# Mutations in a minibinder against a Treponema PC4 domain protein

The target is the transcriptional coactivator p15 (PC4) C-terminal domain-containing protein from Treponema sp.

Target sequence: MAEDFTPPVIEKELGVLSESKAGWKLELNFVSWGGRPAKYDIRSWDPEHNKMGKGVTFTKAELAELKRLLDSMDLE

Starting binder sequence: SFLSEKELEEIAERLLEYLRENLPPEMREEVGRMIELGVDIFMDIGLHSGSLREFIGFQMWMAENNLPPDVAEVAKRNIEAFYDMVQ

Computed backbone of the complex, before any changes:
């Protein structure tokens, strides 16, 4: 029944953006949800990648546009 | 076969109401927050995997992975009962 669900798979771990005192990491990953082609995903995870927090998923095009915007910014 | 975004929102609200009525009071906030997180993720990954069966399976997976074991067991039973009721 509901046991046919395909768990998300982190296909590539692309980087850690920050880490909380409790060890949760804000990560950029390439993640396949429900057996679908992978999308880019920024969200917090516990150290064992079992529990997930809130985040945002990007298509390749959306992430490319984010990169273009960030490249135009002056981040000290 | 696939749920529209509106249909998914309606199903999610019905699931939350069902759980509010059927979970022990001490579990309601934690399970409710997990369901809402699962809805946010499911909506974000797109309507292409938005069948009712897939939505329920995802929430069962979320329960197993985001809740303490005893809470997860109760949540999964109630999510499955909800699924049986609505189809």
């Amino acid at each position: 029944m509901a046991e046919d669900f395909t768990p998300p798979v982190i296909e590539k771990e692309l980087g850690v953006l920050s880490e909380s005192k409790a060890g949760w990491k804000l990560e950029l990953n390439f993640v396949s949800w429900g057996g679908r082609p992978a999308k880019y995903d920024i969200r917090s995870w516990d150290p064992e990648h079992n529990k997930m927090g809130k985040g945002v998923t990007f298509t390749k095009a959306e992430l490319a546009e984010l990169k273009r915007l960030l490249d135009s910014m002056d981040l000290e | 076969s696939f749920l529209s975004e509106k249909e998914l929102e309606e199903i999610a609200e019905r699931l939350l109401e069902y759980l509010r009525e059927n979970l022990p009071p001490e579990m309601r906030e934690e399970v409710g927050r997990m369901i809402e997180l699962g809805v946010d993720i499911f909506m974000d990954i797109g309507l292409h995997s938005g069948s009712l069966r897939e939505f329920i399976g995802f929430q069962m997976w979320m329960a197993e992975n985001n809740l303490p074991p005893d809470v997860a067991e109760v949540a999964k039973r109630n999510i499955e009962a909800f699924y049986d009721m609505v189809q």

Every effect comes from comparing predicted interfaces, so structures and outcomes alike are computed rather than measured.

## Glutamate at 66, phenylalanine at 83

Predicted affinity with glutamate in place of Asn66 and phenylalanine in place of Tyr83 shows no real departure from the starting binder. Glu66 keeps the contact with target Lys51 and the hydrogen bond to the backbone of target Met52. Phe83 still rests against target Met1, suggesting that this contact needs no hydroxyl. The starting binder remains the parent sequence.

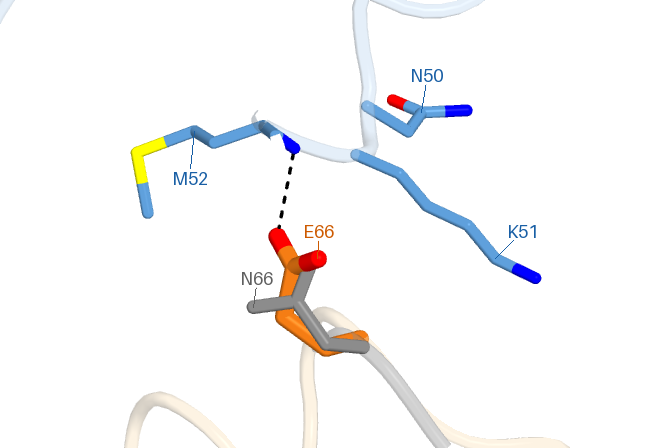
Glutamate (orange) in place of Asn66 (gray) is shown with target Asn50, Lys51 and Met52 (blue). Only one of the repeated predictions is pictured each time, with dashes for its possible hydrogen bonds; a bond that most other predictions lack is treated as absent in the text.

## Asparagine at 2, valine at 45

Introduced into the binder, asparagine in place of Phe2 and valine in place of Ile45 give an improved predicted affinity. Position 2 makes no persistent contact in either form. In helix 2, Ile45 lies against target Trp33, whereas Val45 meets both Trp33 and Thr57. Binder Leu47 gains contacts with target Trp33 and Arg36, while binder Ser49 loses its hydrogen bond to that arginine. The smaller valine may let the helix settle differently, although its effect is not isolated. Both mutations are kept.

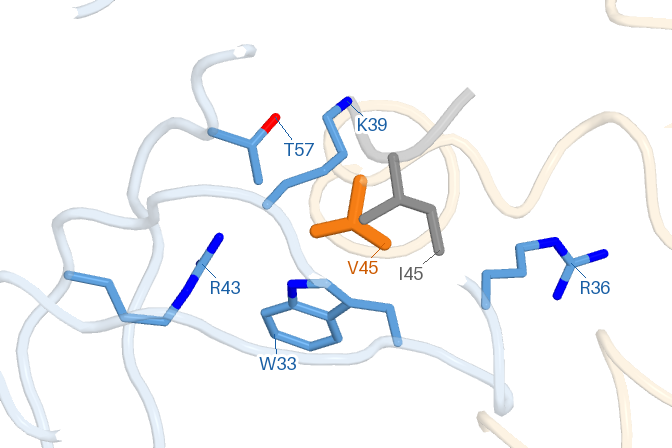
Valine in place of Ile45 is shown with target Trp33, Arg36 and Thr57.

## Glutamine at 40, leucine at 44, serine at 65

When it comes to glutamine in place of Asp40, leucine in place of Asp44 and serine in place of Asn65, modelled binding gets worse. In the parent sequence, Asp40 and Asp44 form salt bridges with target Lys54 and Arg43, respectively, and Asn65 touches target Asn50. The candidate cannot be placed reliably, so its contacts are unknown, but leucine may suit this polar patch poorly. The parent sequence stands.

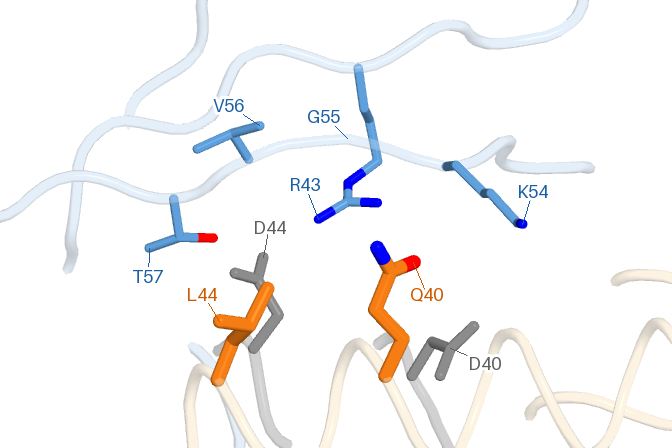
Leucine in place of Asp44 and glutamine in place of Asp40 appear with target Arg43, Lys54 and Thr57.

## Serine at 44, methionine at 49

As for serine in place of Asp44 and methionine in place of Ser49, predicted binding improves. Asp44 pairs with target Arg43 and hydrogen bonds to Thr57, but also lies near the target's negatively charged Asp41. Ser44 only grazes Thr57, and loop position 49 only grazes target Arg36 before and after. Relief of charge repulsion by a small polar residue may outweigh the lost bonds. Both mutations are carried forward.

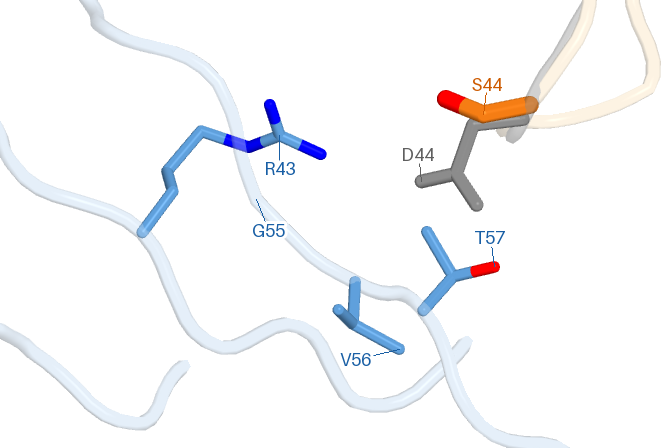
Serine in place of Asp44 is shown with target Arg43, Val56 and Thr57.

## Glutamine at 54, histidine at 57, glutamate at 65

With glutamine in place of Glu54, histidine in place of Gly57 and glutamate in place of Asn65, the binder is expected to bind far less tightly. All three lie in helix 3, where Glu54 forms a salt bridge with target Arg36, Gly57 brushes target Phe5, and Asn65 brushes target Asn50 and Lys51. No dependable complex emerges, so lost charge at 54 and crowding at 57 are only possible causes. The candidate is dropped.

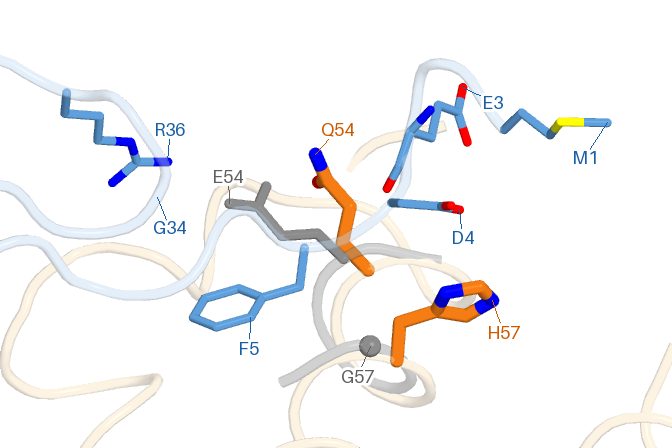
Glutamine in place of Glu54 and histidine in place of Gly57 appear with target Phe5 and Arg36.

## Glutamate at 40, glutamine at 58

Introduced into the parent sequence, glutamate in place of Asp40 and glutamine in place of Phe58 produce a loss in predicted binding. Glu40 adds a salt bridge to the existing contact with target Lys54. Gln58 still meets target Phe5, but a polar amide is probably a poorer partner for that ring than phenylalanine is. Neither mutation is kept.

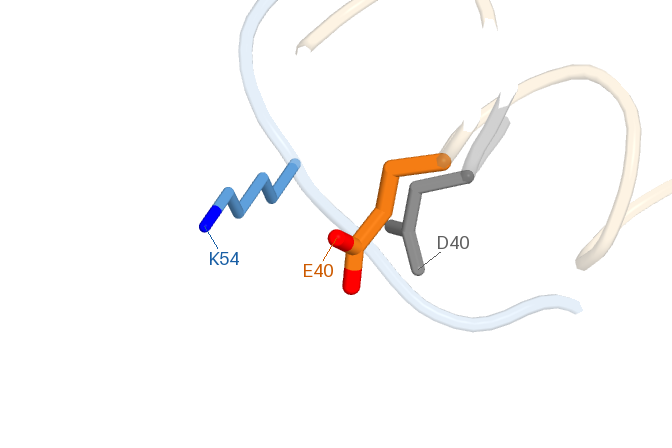
Glutamate in place of Asp40 is shown with target Lys54.

## Lysine at 53, asparagine at 56

Predicted affinity with lysine in place of Arg53 and asparagine in place of Ile56 shows a steep decline from the parent sequence. Both original residues contact target Met1, and Arg53 forms a salt bridge with target Asp4. The candidate's placement is uncertain. Lysine keeps the charge but may miss arginine's reach, while asparagine removes hydrophobic surface beside the methionine. Both mutations are discarded.

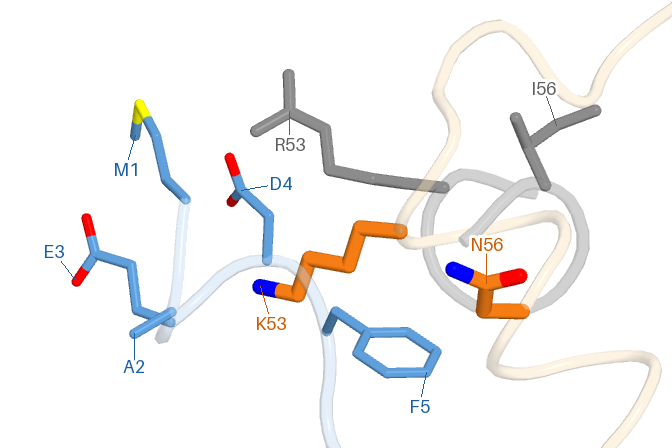
Lysine in place of Arg53 and asparagine in place of Ile56 appear with target Met1 and Asp4.

## Methionine at 41, aspartate at 54, leucine at 65

Introduced into the binder, methionine in place of Ile41, aspartate in place of Glu54 and leucine in place of Asn65 give a severely compromised predicted affinity. Ile41 sits against target Trp33 and Met52, Glu54 pairs with target Arg36, and Asn65 is peripheral. A flexible methionine might fit less snugly, or a shorter acid might pair less comfortably, but there is no trustworthy structure to check either idea. The parent sequence is retained.

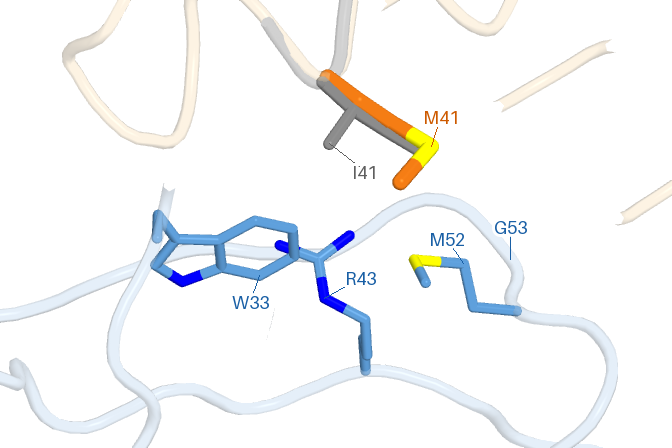
Methionine in place of Ile41 is shown with target Trp33, Arg43 and Met52.

## Phenylalanine at 47, lysine at 53, proline at 66

When it comes to phenylalanine in place of Leu47, lysine in place of Arg53 and proline in place of Asn66, computed binding gets much worse. In the parent sequence, Leu47 contacts target Arg36, Arg53 engages target Met1 and Asp4, and Asn66 touches target Lys51. The new contacts are unresolved. Proline may distort helix 3, and a second large loss involving Lys53 casts suspicion on it without isolating it. None is kept.

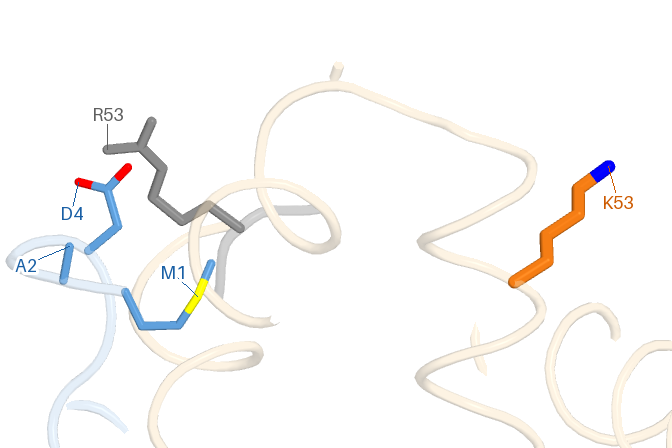
Lysine in place of Arg53, overlaid on the parent sequence's pose, appears with target Met1, Ala2 and Asp4.

## Leucine at 57, valine at 61

In the case of leucine in place of Gly57 and valine in place of Trp61, predicted binding suffers greatly. Trp61 spans a hydrophobic patch of target Phe5, Pro7, Pro8 and Met52, while Gly57 skims Phe5. Valine is probably too small to cover that patch, and leucine may crowd its edge, though no reliable binding mode is obtained. The candidate is set aside.

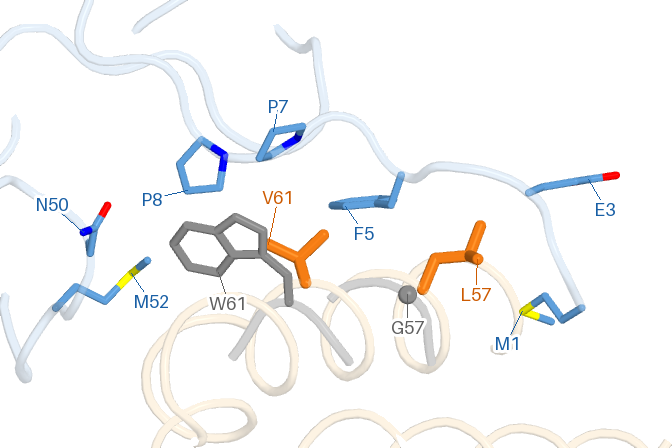
Valine in place of Trp61 and leucine in place of Gly57 appear with target Phe5, Pro7, Pro8 and Met52.

## Threonine at 45, alanine at 51, leucine at 56

With threonine in place of Val45, alanine in place of Ser51 and leucine in place of Ile56, the binder is expected to bind less tightly. Thr45 keeps the contact with target Trp33 but loses the one with Thr57. Position 51 makes no lasting contact, and Leu56 still meets target Met1. The decline comes despite a new backbone hydrogen bond from binder Gly46 to target Arg36, perhaps because a hydroxyl is unfavorable against the tryptophan. The parent sequence is unchanged.

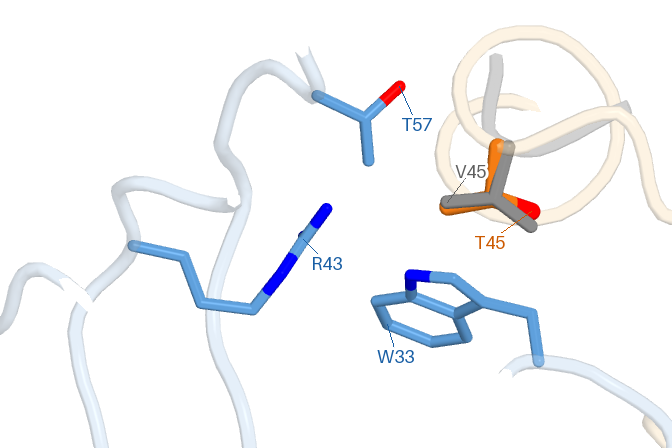
Threonine in place of Val45 is shown with target Trp33, Arg43 and Thr57.

## Lysine at 9, asparagine at 48, valine at 75

Introduced into the parent sequence, lysine in place of Glu9, asparagine in place of His48 and valine in place of Ala75 produce a gain in predicted binding. These positions lie in helix 1, a loop and helix 4, respectively, and none touches the target consistently before or after. The contacts do not explain the gain. All three mutations are carried forward.

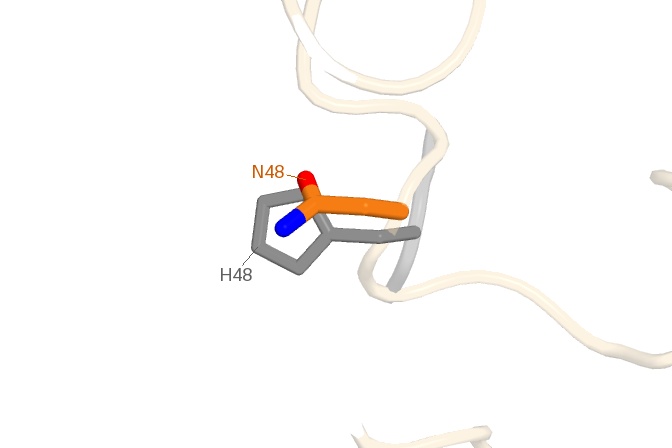
Asparagine in place of His48 is shown, with no target residue near enough to draw.

## Valine at 30, glutamate at 47, arginine at 80

Predicted affinity with valine in place of Glu30, glutamate in place of Leu47 and arginine in place of Glu80 shows an improvement over the parent sequence. None of the new residues holds a stable contact, and Leu47's contacts with target Trp33 and Arg36 disappear. However, Glu80 lies near target Glu3, so replacing it plausibly relieves repulsion. Elsewhere, binder Leu37 and Ile41 reach target Gly53 and binder Ser44 hydrogen bonds to target Arg43, while binder Arg53 loses its packing against target Asp4. This candidate becomes the parent sequence.

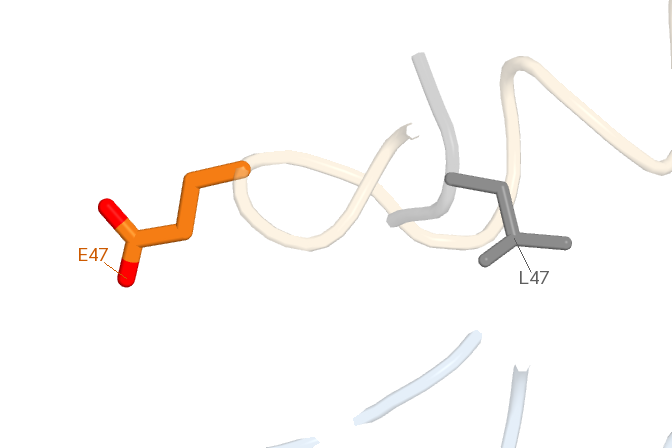
Glutamate in place of Leu47 is shown with the old binder overlaid on the new pose and no target residue near enough to draw.

## Aspartate at 54, alanine at 57

Introduced into the binder, aspartate in place of Glu54 and alanine in place of Gly57 give a greatly compromised modelled affinity. Asp54 retains the salt bridge with target Arg36, Ala57 meets target Phe5 more fully than glycine does, and binder Leu37 loses target Gly53. These modest changes do not readily explain so large a loss, though a shorter acid or an added methyl may shift the binder. Neither mutation is kept.

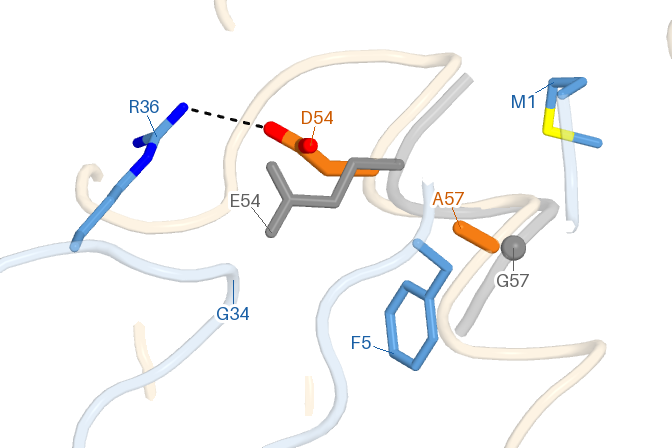
Aspartate in place of Glu54 and alanine in place of Gly57 appear with target Phe5 and Arg36.

## Isoleucine at 45, serine at 58, phenylalanine at 60

When it comes to isoleucine in place of Val45, serine in place of Phe58 and phenylalanine in place of Met60, predicted binding gets far worse. Ile45 keeps target Trp33 and adds Gly34 and Arg36, but loses its backbone hydrogen bond to target Lys39. Ser58 keeps target Phe5 but loses Pro8, and Phe60 touches target Ala2 as well as Met1. Binder Asp40 switches its salt bridge from target Lys54 to Arg43, and binder Ser44 loses a backbone hydrogen bond to target Thr57. Together these changes suggest a less favorable seating of helix 2. The candidate is dropped.

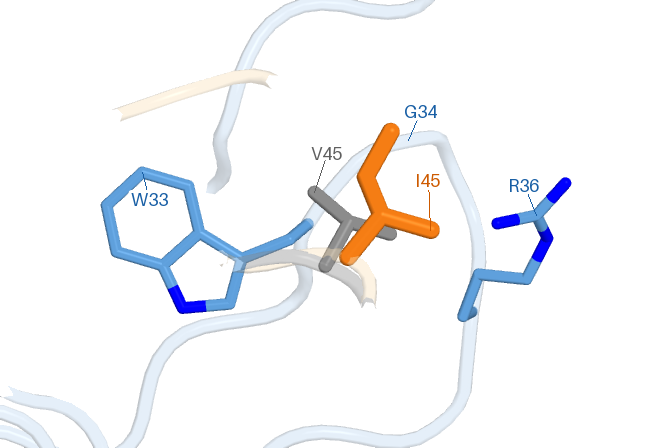
Isoleucine in place of Val45 appears with target Trp33, Gly34 and Arg36, with the old binder overlaid on the new pose.

## Tyrosine at 54, lysine at 58

As for tyrosine in place of Glu54 and lysine in place of Phe58, computed binding suffers heavily. The candidate has no dependable position on the target. Tyrosine cannot reproduce the salt bridge with target Arg36, and lysine would bring charge to where Phe58 meets target Phe5 and Pro8, so either could contribute. The parent sequence stands.

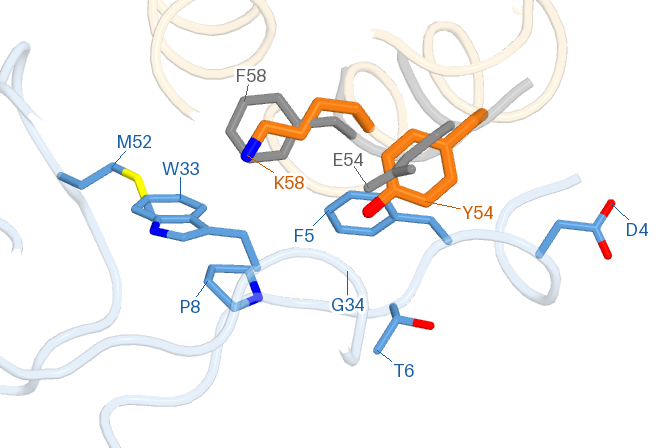
Tyrosine in place of Glu54 and lysine in place of Phe58 appear with target Phe5, Pro8 and Trp33.

## The final design and what the predictions favor

The best design carries Asn2, Lys9, Val30, Ser44, Val45, Glu47, Asn48, Met49, Val75 and Arg80. Its interface is modelled with confidence, and its predicted binding is far better than that of the starting binder.

Final sequence: SNLSEKELKEIAERLLEYLRENLPPEMREVVGRMIELGVDIFMSVGENMGSLREFIGFQMWMAENNLPPDVAEVVKRNIRAFYDMVQ

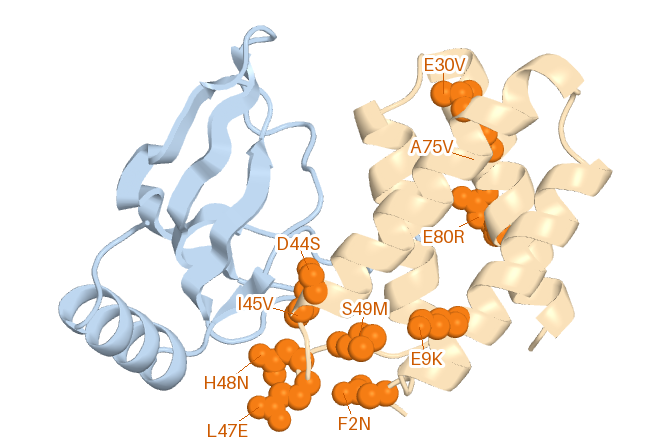
The final complex shows the target in pale blue and the binder in pale orange, with side chains that differ from the start as orange spheres.

In helix 3, the predictions favor aromatic residues at 58 and 61, facing the target's hydrophobic patch of Phe5, Pro7, Pro8 and Met52, with glycine beside them at 57. They also favor arginine at 53 for target Asp4 and glutamate at 54 for target Arg36. Binder Ile56, Met60 and Tyr83 supply hydrophobic surface for target Met1.

In helix 2, they favor branched hydrophobic residues: Leu37 against target Gly53, and Ile41 and Val45 against target Trp33. Binder Asp40 pairs with target Lys54, and a small, neutral Ser44 hydrogen bonds to target Arg43. The backbones of binder Ser44, Val45 and loop residue Asn48 bond to target Thr57, Lys39 and Arg36, respectively.

The predictions disfavor acids near target Asp41 and Glu3, added bulk at binder position 57, polar residues at 58, a small residue at 61, and even conservative replacements at 53 and 54. Because every candidate combines mutations, each of these positional preferences remains an inference.